The target was a death domain-containing protein from spiders of the Araneoidea, possibly a single domain of it: MASYFIYIHQLPFQPRRELCRILDADTRWEELGGIHMDYDVKTLTLIGQVLQRDKSPTWELLNKYSEQNGTIKRLFVMLARMDHQRAMSVLKPYVEE

The starting binder was a nanobody, numbered here sequentially along its chain: EVKLVESGGGLVQPGGSLRLSCAASGRTNKILLMGWYRQTPGKQRDLVAGISLMGKATYGDSVKGRFTISRDNTKNTVYLQMNSLKPEDTAVYYCAASRSLGIGTESIDYWGQGTQVTVSS

Predicted structure:
């Protein structure tokens, strides 16, 4: 109850879209998914194929992580481990400290 | 672990071409970056080319336009097509693989044994 933004599916559209633009552009969604979310290369390859349909790989990655009850706080920690300051700034208003 | 096996090195005349191959085996399901580095005696290993899982390539400045990296994810194999070779390209070429996308040598998790490329008239 103290936090209204716990799970990734609760993240509002605008910050989610901005996060996707950042991680799609620098392609670091591959690192996020493979290293920090522990997805294998077959899974990442399928996610990346959405580019052929002009869709965001980061958006699909976040959908998959959300299906596993991924939280905004854990995502923020992953981005911190990547030293990804720009992406962290997008999530900071939604992380309860 | 991951084992990297290079092939395709050798002696070639200036202006010639070579194609290097590197096959990865073992626990390859987490390899995001594959690439090639080269080293001359007394110097550090320098990036020649790297390629991400989705095919985004990065090249060292001295080889841009002459070398092409490619990757076959079904065979866990990376290739380096080297055209317009110069004596300055003479080096030991090492295959590299990483669980990250960092291209610095400190980011590389696995190295091959190296294959000699010699460009001389």
């Amino acid at each position: 109850m103290a936090s209204y933004f716990i799970y990734i599916h609760q993240l509002p559209f605008q910050p989610r879209r901005e996060l996707c633009r950042i991680l799609d552009a620098d392609t670091r969604w591959e690192e996020l998914g493979g290293i920090h979310m522990d997805y294998d290369v077959k899974t990442l390859t399928l996610i990346g194929q959405v580019l052929q349909r002009d869709k965001s790989p980061t958006w699909e990655l976040l959908n998959k992580y959300s299906e596993q009850n991924g939280t905004i706080k854990r995502l923020f920690v992953m981005l911190a481990r990547m030293d990804h300051q720009r992406a962290m700034s997008v999530l900071k208003p939604y992380v309860e400290e | 672990e991951v084992k990297l096996v290079e092939s395709g090195g050798g002696l070639v005349q200036p202006g010639g071409s070579l194609r290097l191959s590197c096959a990865a085996s073992g626990r390859t399901n987490k390899i995001l970056l594959m690439g090639w580095y080269r080293q001359t005696p007394g110097k550090q290993r320098d990036l020649v080319a790297g390629i991400s899982l989705m095919g985004k390539a990065t090249y060292g400045d001295s080889v841009k336009g002459r070398f092409t990296i490619s990757r076959d994810n079904t065979k866990n194999t990376v290739y380096l097509q080297m055209n317009s070779l110069k004596p300055e390209d003479t080096a030991v070429y090492y295959c590299a693989a990483s669980r990250s996308l960092g291209i610095g040598t400190e980011s590389i998790d696995y190295w091959g044994q190296g294959t000699q490329v010699t460009v001389s008239s």

The site combined helical target residues (D26, W29, E30, E31, G34, I35, V41, L44, T45, G48 and Q49) with loop residues (T27, D38, Y39 and D40), setting acidic groups beside nonpolar patches. The nanobody's CDR1 lay against target I35, D38 and V41, and its CDR2 against W29, E30 and the helix from V41 to G48. Every structure and every effect on binding described here was predicted by computation, not measured. Each design was made from, and compared with, the best one so far, called the template.

## Design 1: N29D

Binder N29, in CDR1, made a backbone-to-backbone hydrogen bond with target V41. With aspartate there, the modelled interaction was essentially unchanged, and the template was kept. D29 made the same bond, which probably explains the tolerance, since a main-chain contact depends little on the side chain.

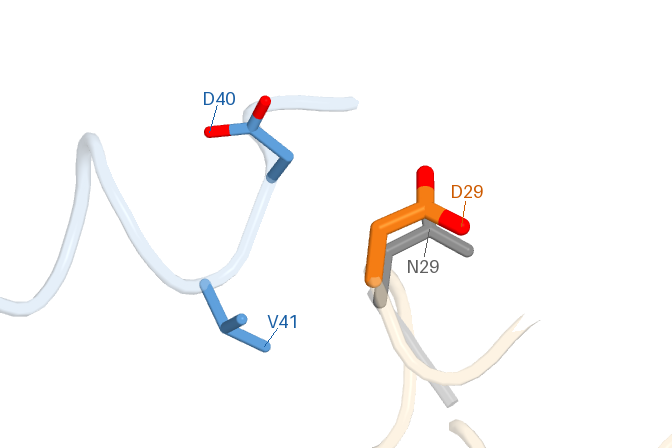
N29D beside target D40 and V41, with the old side chain in gray, the new one in orange and target residues in blue. Here and below, any dashes link polar atoms that lie close in one sampled model; the discussion ignores those that don't recur across predictions.

## Design 2: K56R/R99G

Binder K56, in CDR2, grazed target D26 and T27, while R99, in CDR3, grazed target I35. Mutating both weakened the modelled interaction. The binder could not be placed reliably, so no contacts explained the loss, and neither mutation could be singled out.

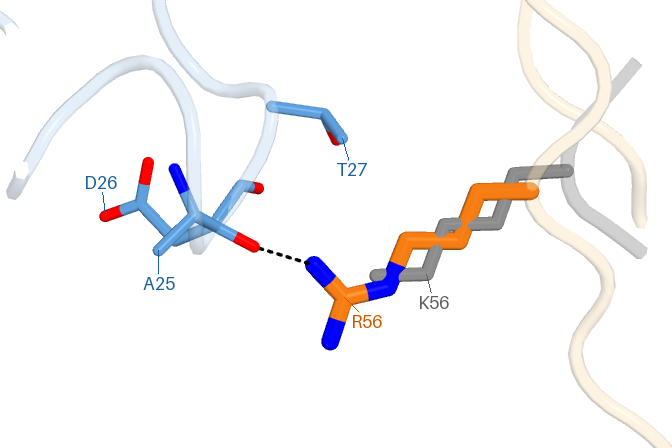
K56R with target A25, D26 and T27.

## Design 3: N29V/M54Y

Binder N29 bonded to the backbone of target V41, and M54, in CDR2, rested against target W29, E30, T45 and G48. The modelled interaction got weaker, and the binder's position became uncertain. A rigid ring may fit poorly where flexible methionine lay, although the valine could also have contributed.

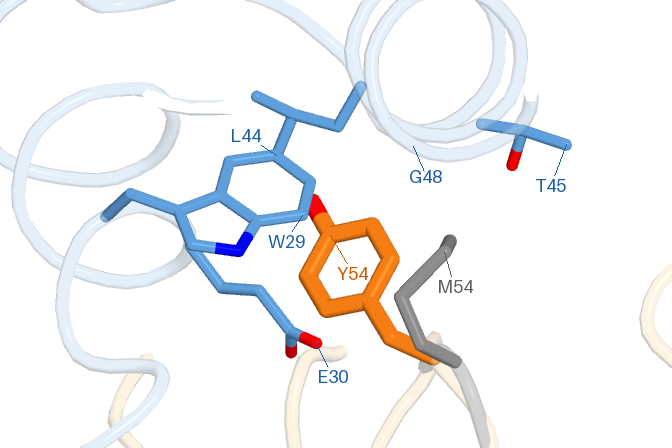
M54Y, overlaid on the template's pose, with target W29, E30, L44, T45 and G48.

## Design 4: M54R/R99T

This design replaced binder M54, seated between target W29 and G48, and R99, at the edge of target I35. The result was a weaker modelled interaction, with no dependable structure. Burying arginine's charge in the methionine's niche could be costly, but its effect was not separated from that of R99T.

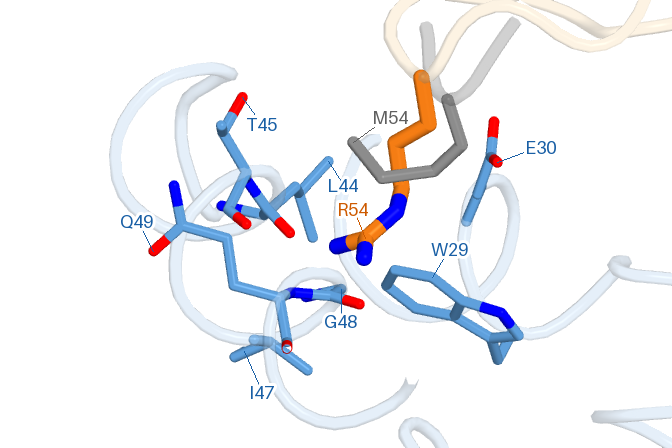
M54R, overlaid on the template's pose, with target residues including W29, E30, T45 and G48.

## Design 5: S52Q

Binder S52, in CDR2, only just reached target E30. Glutamine made the modelled interaction much stronger, and this design became the template. Q52 formed a hydrogen bond to target T27, suggesting that the longer polar side chain spanned a gap that serine could not.

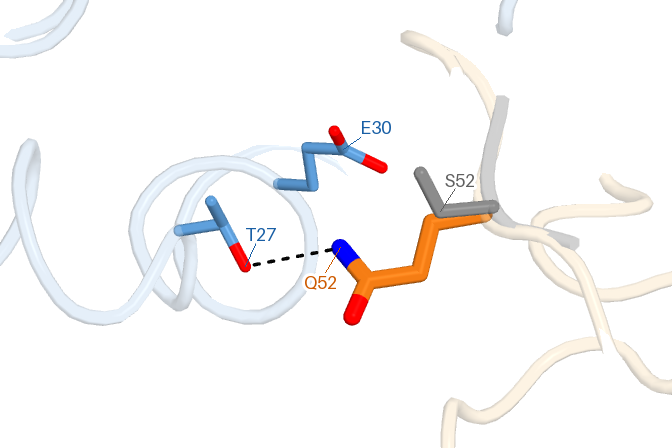
S52Q with target T27 and E30.

## Design 6: N29Y/R99I

In the template carrying S52Q, binder N29 still bonded to the backbone of target V41, and R99 brushed target I35. The two mutations weakened the modelled interaction. Y29 kept the backbone bond and leaned on target D40, I99 remained marginal, and binder K30 gained a hydrogen bond to the backbone of target Y39. These added contacts did not account for the decline.

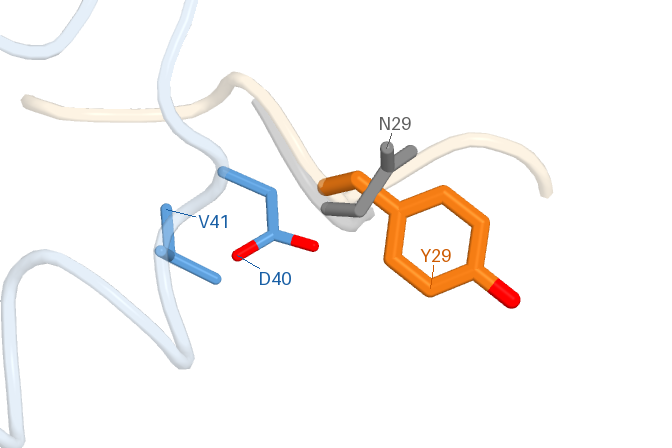
N29Y with target D40 and V41.

## Design 7: K30N

Binder K30, in CDR1, formed a salt bridge with target D38 and a hydrogen bond to its backbone. With asparagine, the modelled interaction became much weaker. N30 lost both links and merely skimmed target Y39 and V41. Lysine's reach and positive charge were probably what suited this acidic loop.

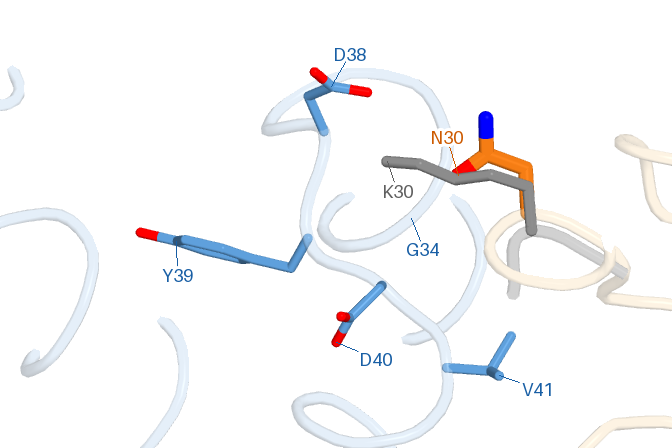
K30N with target G34, D38, Y39, D40 and V41.

## Design 8: T28L/S100D

Binder T28, in CDR1, made glancing contact with target V41, as did S100, in CDR3, with target I35. The modelled interaction came out weaker. Both new residues stayed peripheral, while binder L32 gained contact with target G34. An extra negative charge near an acidic surface may have been unfavorable, but the contacts did not settle the cause.

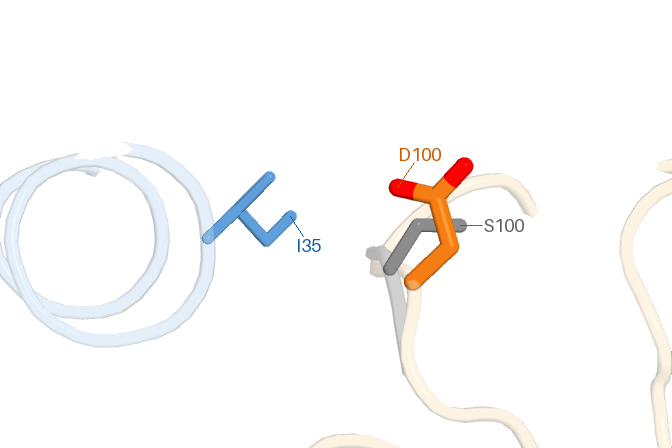
S100D with target I35.

## Design 9: Q52H

Binder Q52 supplied the hydrogen bond to target T27. Histidine weakened the modelled interaction sharply. H52 still bonded to T27, and binder K30 gained contact with target D40, but binder L53 lost a backbone hydrogen bond to target E30. The stiffer ring may have reached T27 only by disturbing the neighboring loop.

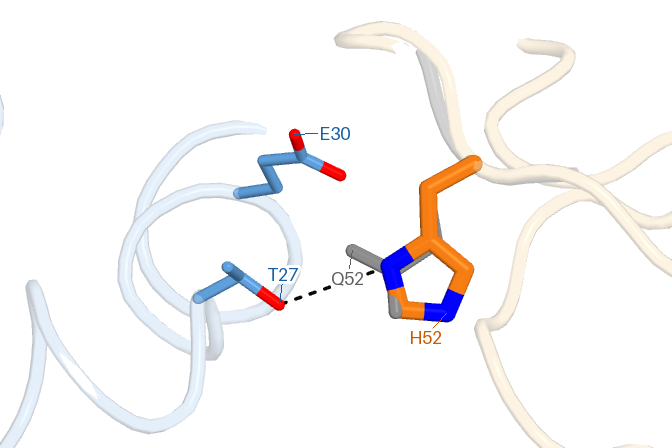
Q52H with target T27 and E30.

## Design 10: K30F/L53I

Binder K30 was paired with target D38, while L53, in CDR2, covered target V41 and L44 and made its backbone bond to E30. This design had a far weaker modelled interaction. I53 preserved the leucine's contacts, and binder N73 newly touched target V41. F30 lay across target D38, Y39 and D40 without the salt bridge or hydrogen bond. Given K30N, losing lysine was the likelier cause.

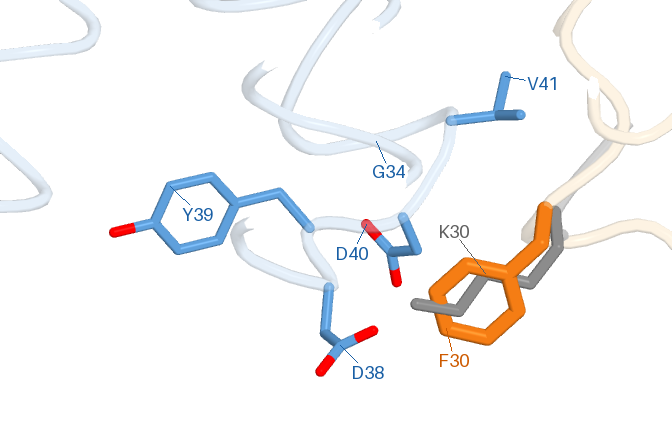
K30F with target G34, D38, Y39, D40 and V41.

## Design 11: K30L/L32F

Both mutations fell in CDR1, where K30 bonded to target D38 and L32 sat against target I35. The modelled interaction was greatly weakened, and no trustworthy arrangement emerged. Removing the lysine's charge could have been enough, leaving the effect of phenylalanine unknown.

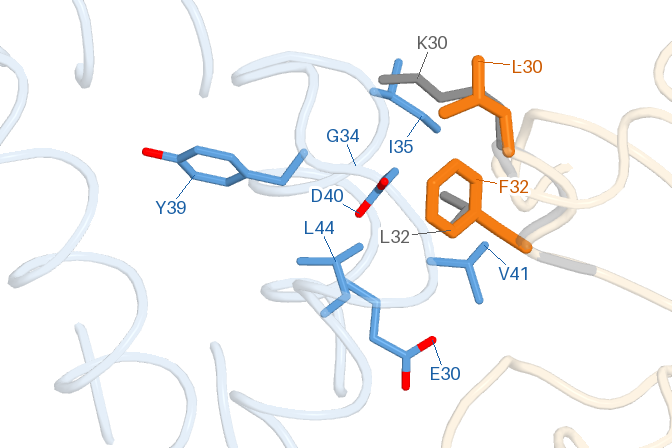
K30L/L32F with target residues including E30, I35, Y39 and V41.

## Design 12: L32I/S100D

Binder L32 pressed on target I35, which S100 touched only lightly. A large drop in the strength of the modelled interaction followed, and the complex was too uncertain to read. S100D had now appeared in two weaker designs, consistent with charge repulsion, but it was never tested alone, and isoleucine's different branching might also have hurt.

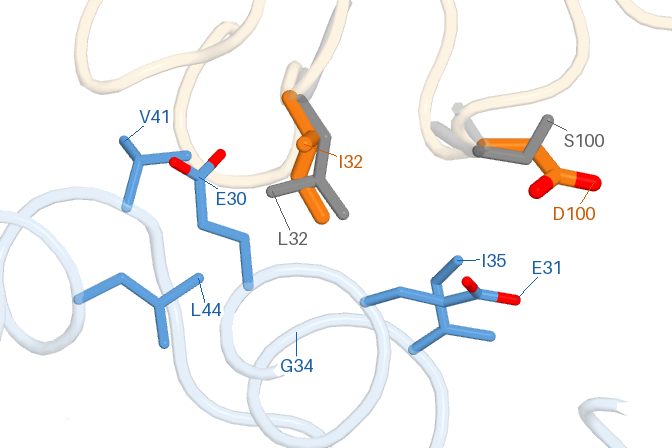
L32I/S100D with target residues including E30, E31, G34 and I35.

## Design 13: S100G/L101H

In CDR3, S100 brushed target I35 and L101 rested on target E31. Together, the mutations made the modelled interaction far stronger, and both joined S52Q in the new template.

H101 lay against target E30 and E31, with a hydrogen bond to E30 and a backbone hydrogen bond to E31, while G100 made only faint contact. Binder L32 shifted from target I35 to E30 and E31, and binder M54 no longer packed against E30. Histidine can donate hydrogen bonds, so it plausibly suited these glutamates better than leucine, and glycine may have let the loop bend into place. Neither mutation was tested alone.

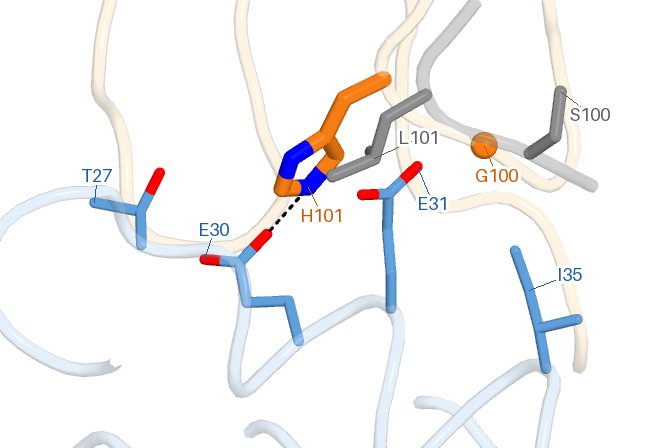
S100G/L101H with target T27, E30, E31 and I35.

## Design 14: M54H

Binder M54 now nestled against target W29 and G48 and made a backbone hydrogen bond to E30. The mutation left the modelled interaction much weaker, with no reliable placement of the binder. This single change supported what the tyrosine and arginine designs had suggested: the niche seemed to prefer a slim, flexible, nonpolar side chain.

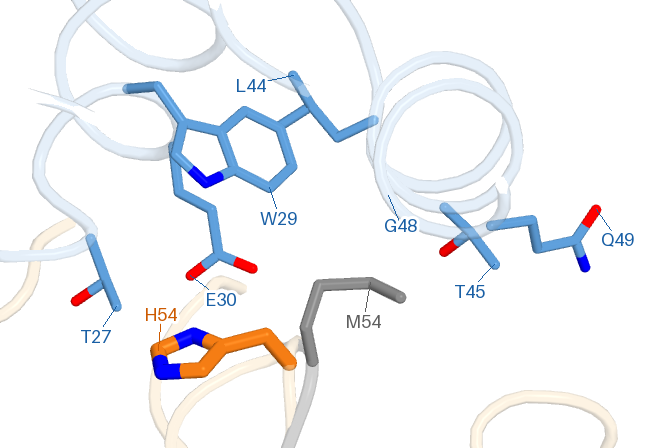
M54H with target residues including W29, E30, T45 and G48.

## Design 15: Q52H/K56S

Both binder residues met target T27, Q52 through a hydrogen bond and K56 through packing. Replacing them greatly weakened the modelled interaction. H52 and S56 scarcely reached T27. Binder H101 traded its hydrogen bond with target E30 for one with T27 and touched R28, while binder L32 lost target E30 and E31, and binder K30 gained target D40. As in design 9, histidine at 52 may have unsettled its neighbors, though K56S could share the responsibility.

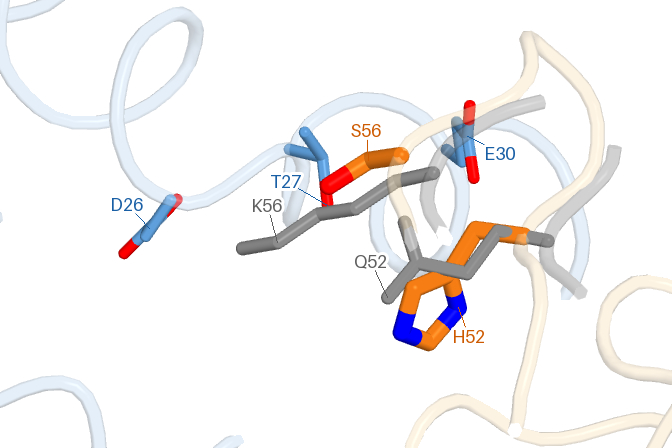
Q52H/K56S with target D26, T27 and E30.

## Design 16: L53N

Binder L53 covered target V41 and L44 and made a backbone hydrogen bond to E30. Asparagine gave a weaker modelled interaction. N53 hydrogen-bonded to target E30 and T45 and still touched V41, but no longer L44. Binder M54 gained contact with target T45 but lost its backbone bond to E30, and binder L32 lost target E31. The new polar bonds apparently did not repay the lost nonpolar packing and these nearby shifts.

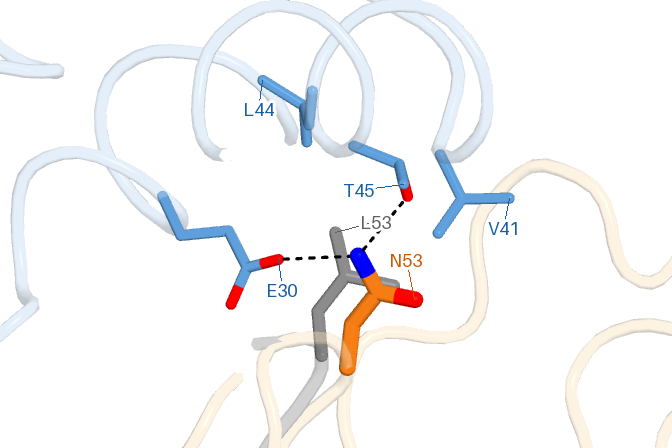
L53N with target E30, V41, L44 and T45.

## What the predictions favored

Design 13, carrying S52Q/S100G/L101H, was the best overall, with a confidently predicted interface and a far stronger modelled interaction than the starting nanobody.

Its sequence was: EVKLVESGGGLVQPGGSLRLSCAASGRTNKILLMGWYRQTPGKQRDLVAGIQLMGKATYGDSVKGRFTISRDNTKNTVYLQMNSLKPEDTAVYYCAASRGHGIGTESIDYWGQGTQVTVSS

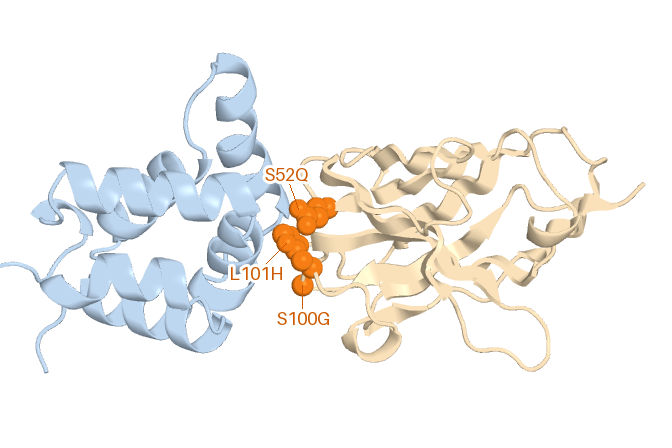
The final complex, with the target in pale blue, the binder in pale orange and the side chains changed by S52Q/S100G/L101H as orange spheres.

The predictions favored hydrogen-bond donors with enough reach for the target's polar and acidic residues: lysine at binder position 30 for target D38, glutamine at 52 for target T27, and histidine at 101, together with glycine at 100, for target E30 and E31. They also favored nonpolar side chains in CDR2, with leucine at 53 over target V41 and L44 and methionine at 54 against target W29 and G48. Binder L32 and K56 added packing but were never mutated alone, while position 29 bonded through its backbone and tolerated aspartate.

The changes to avoid, on these predictions, were removing the charge at binder position 30, histidine at 52, polar asparagine at 53, and histidine or probably other rings and charges at 54. Aspartate at 100 was also suspect, though it appeared only alongside other mutations.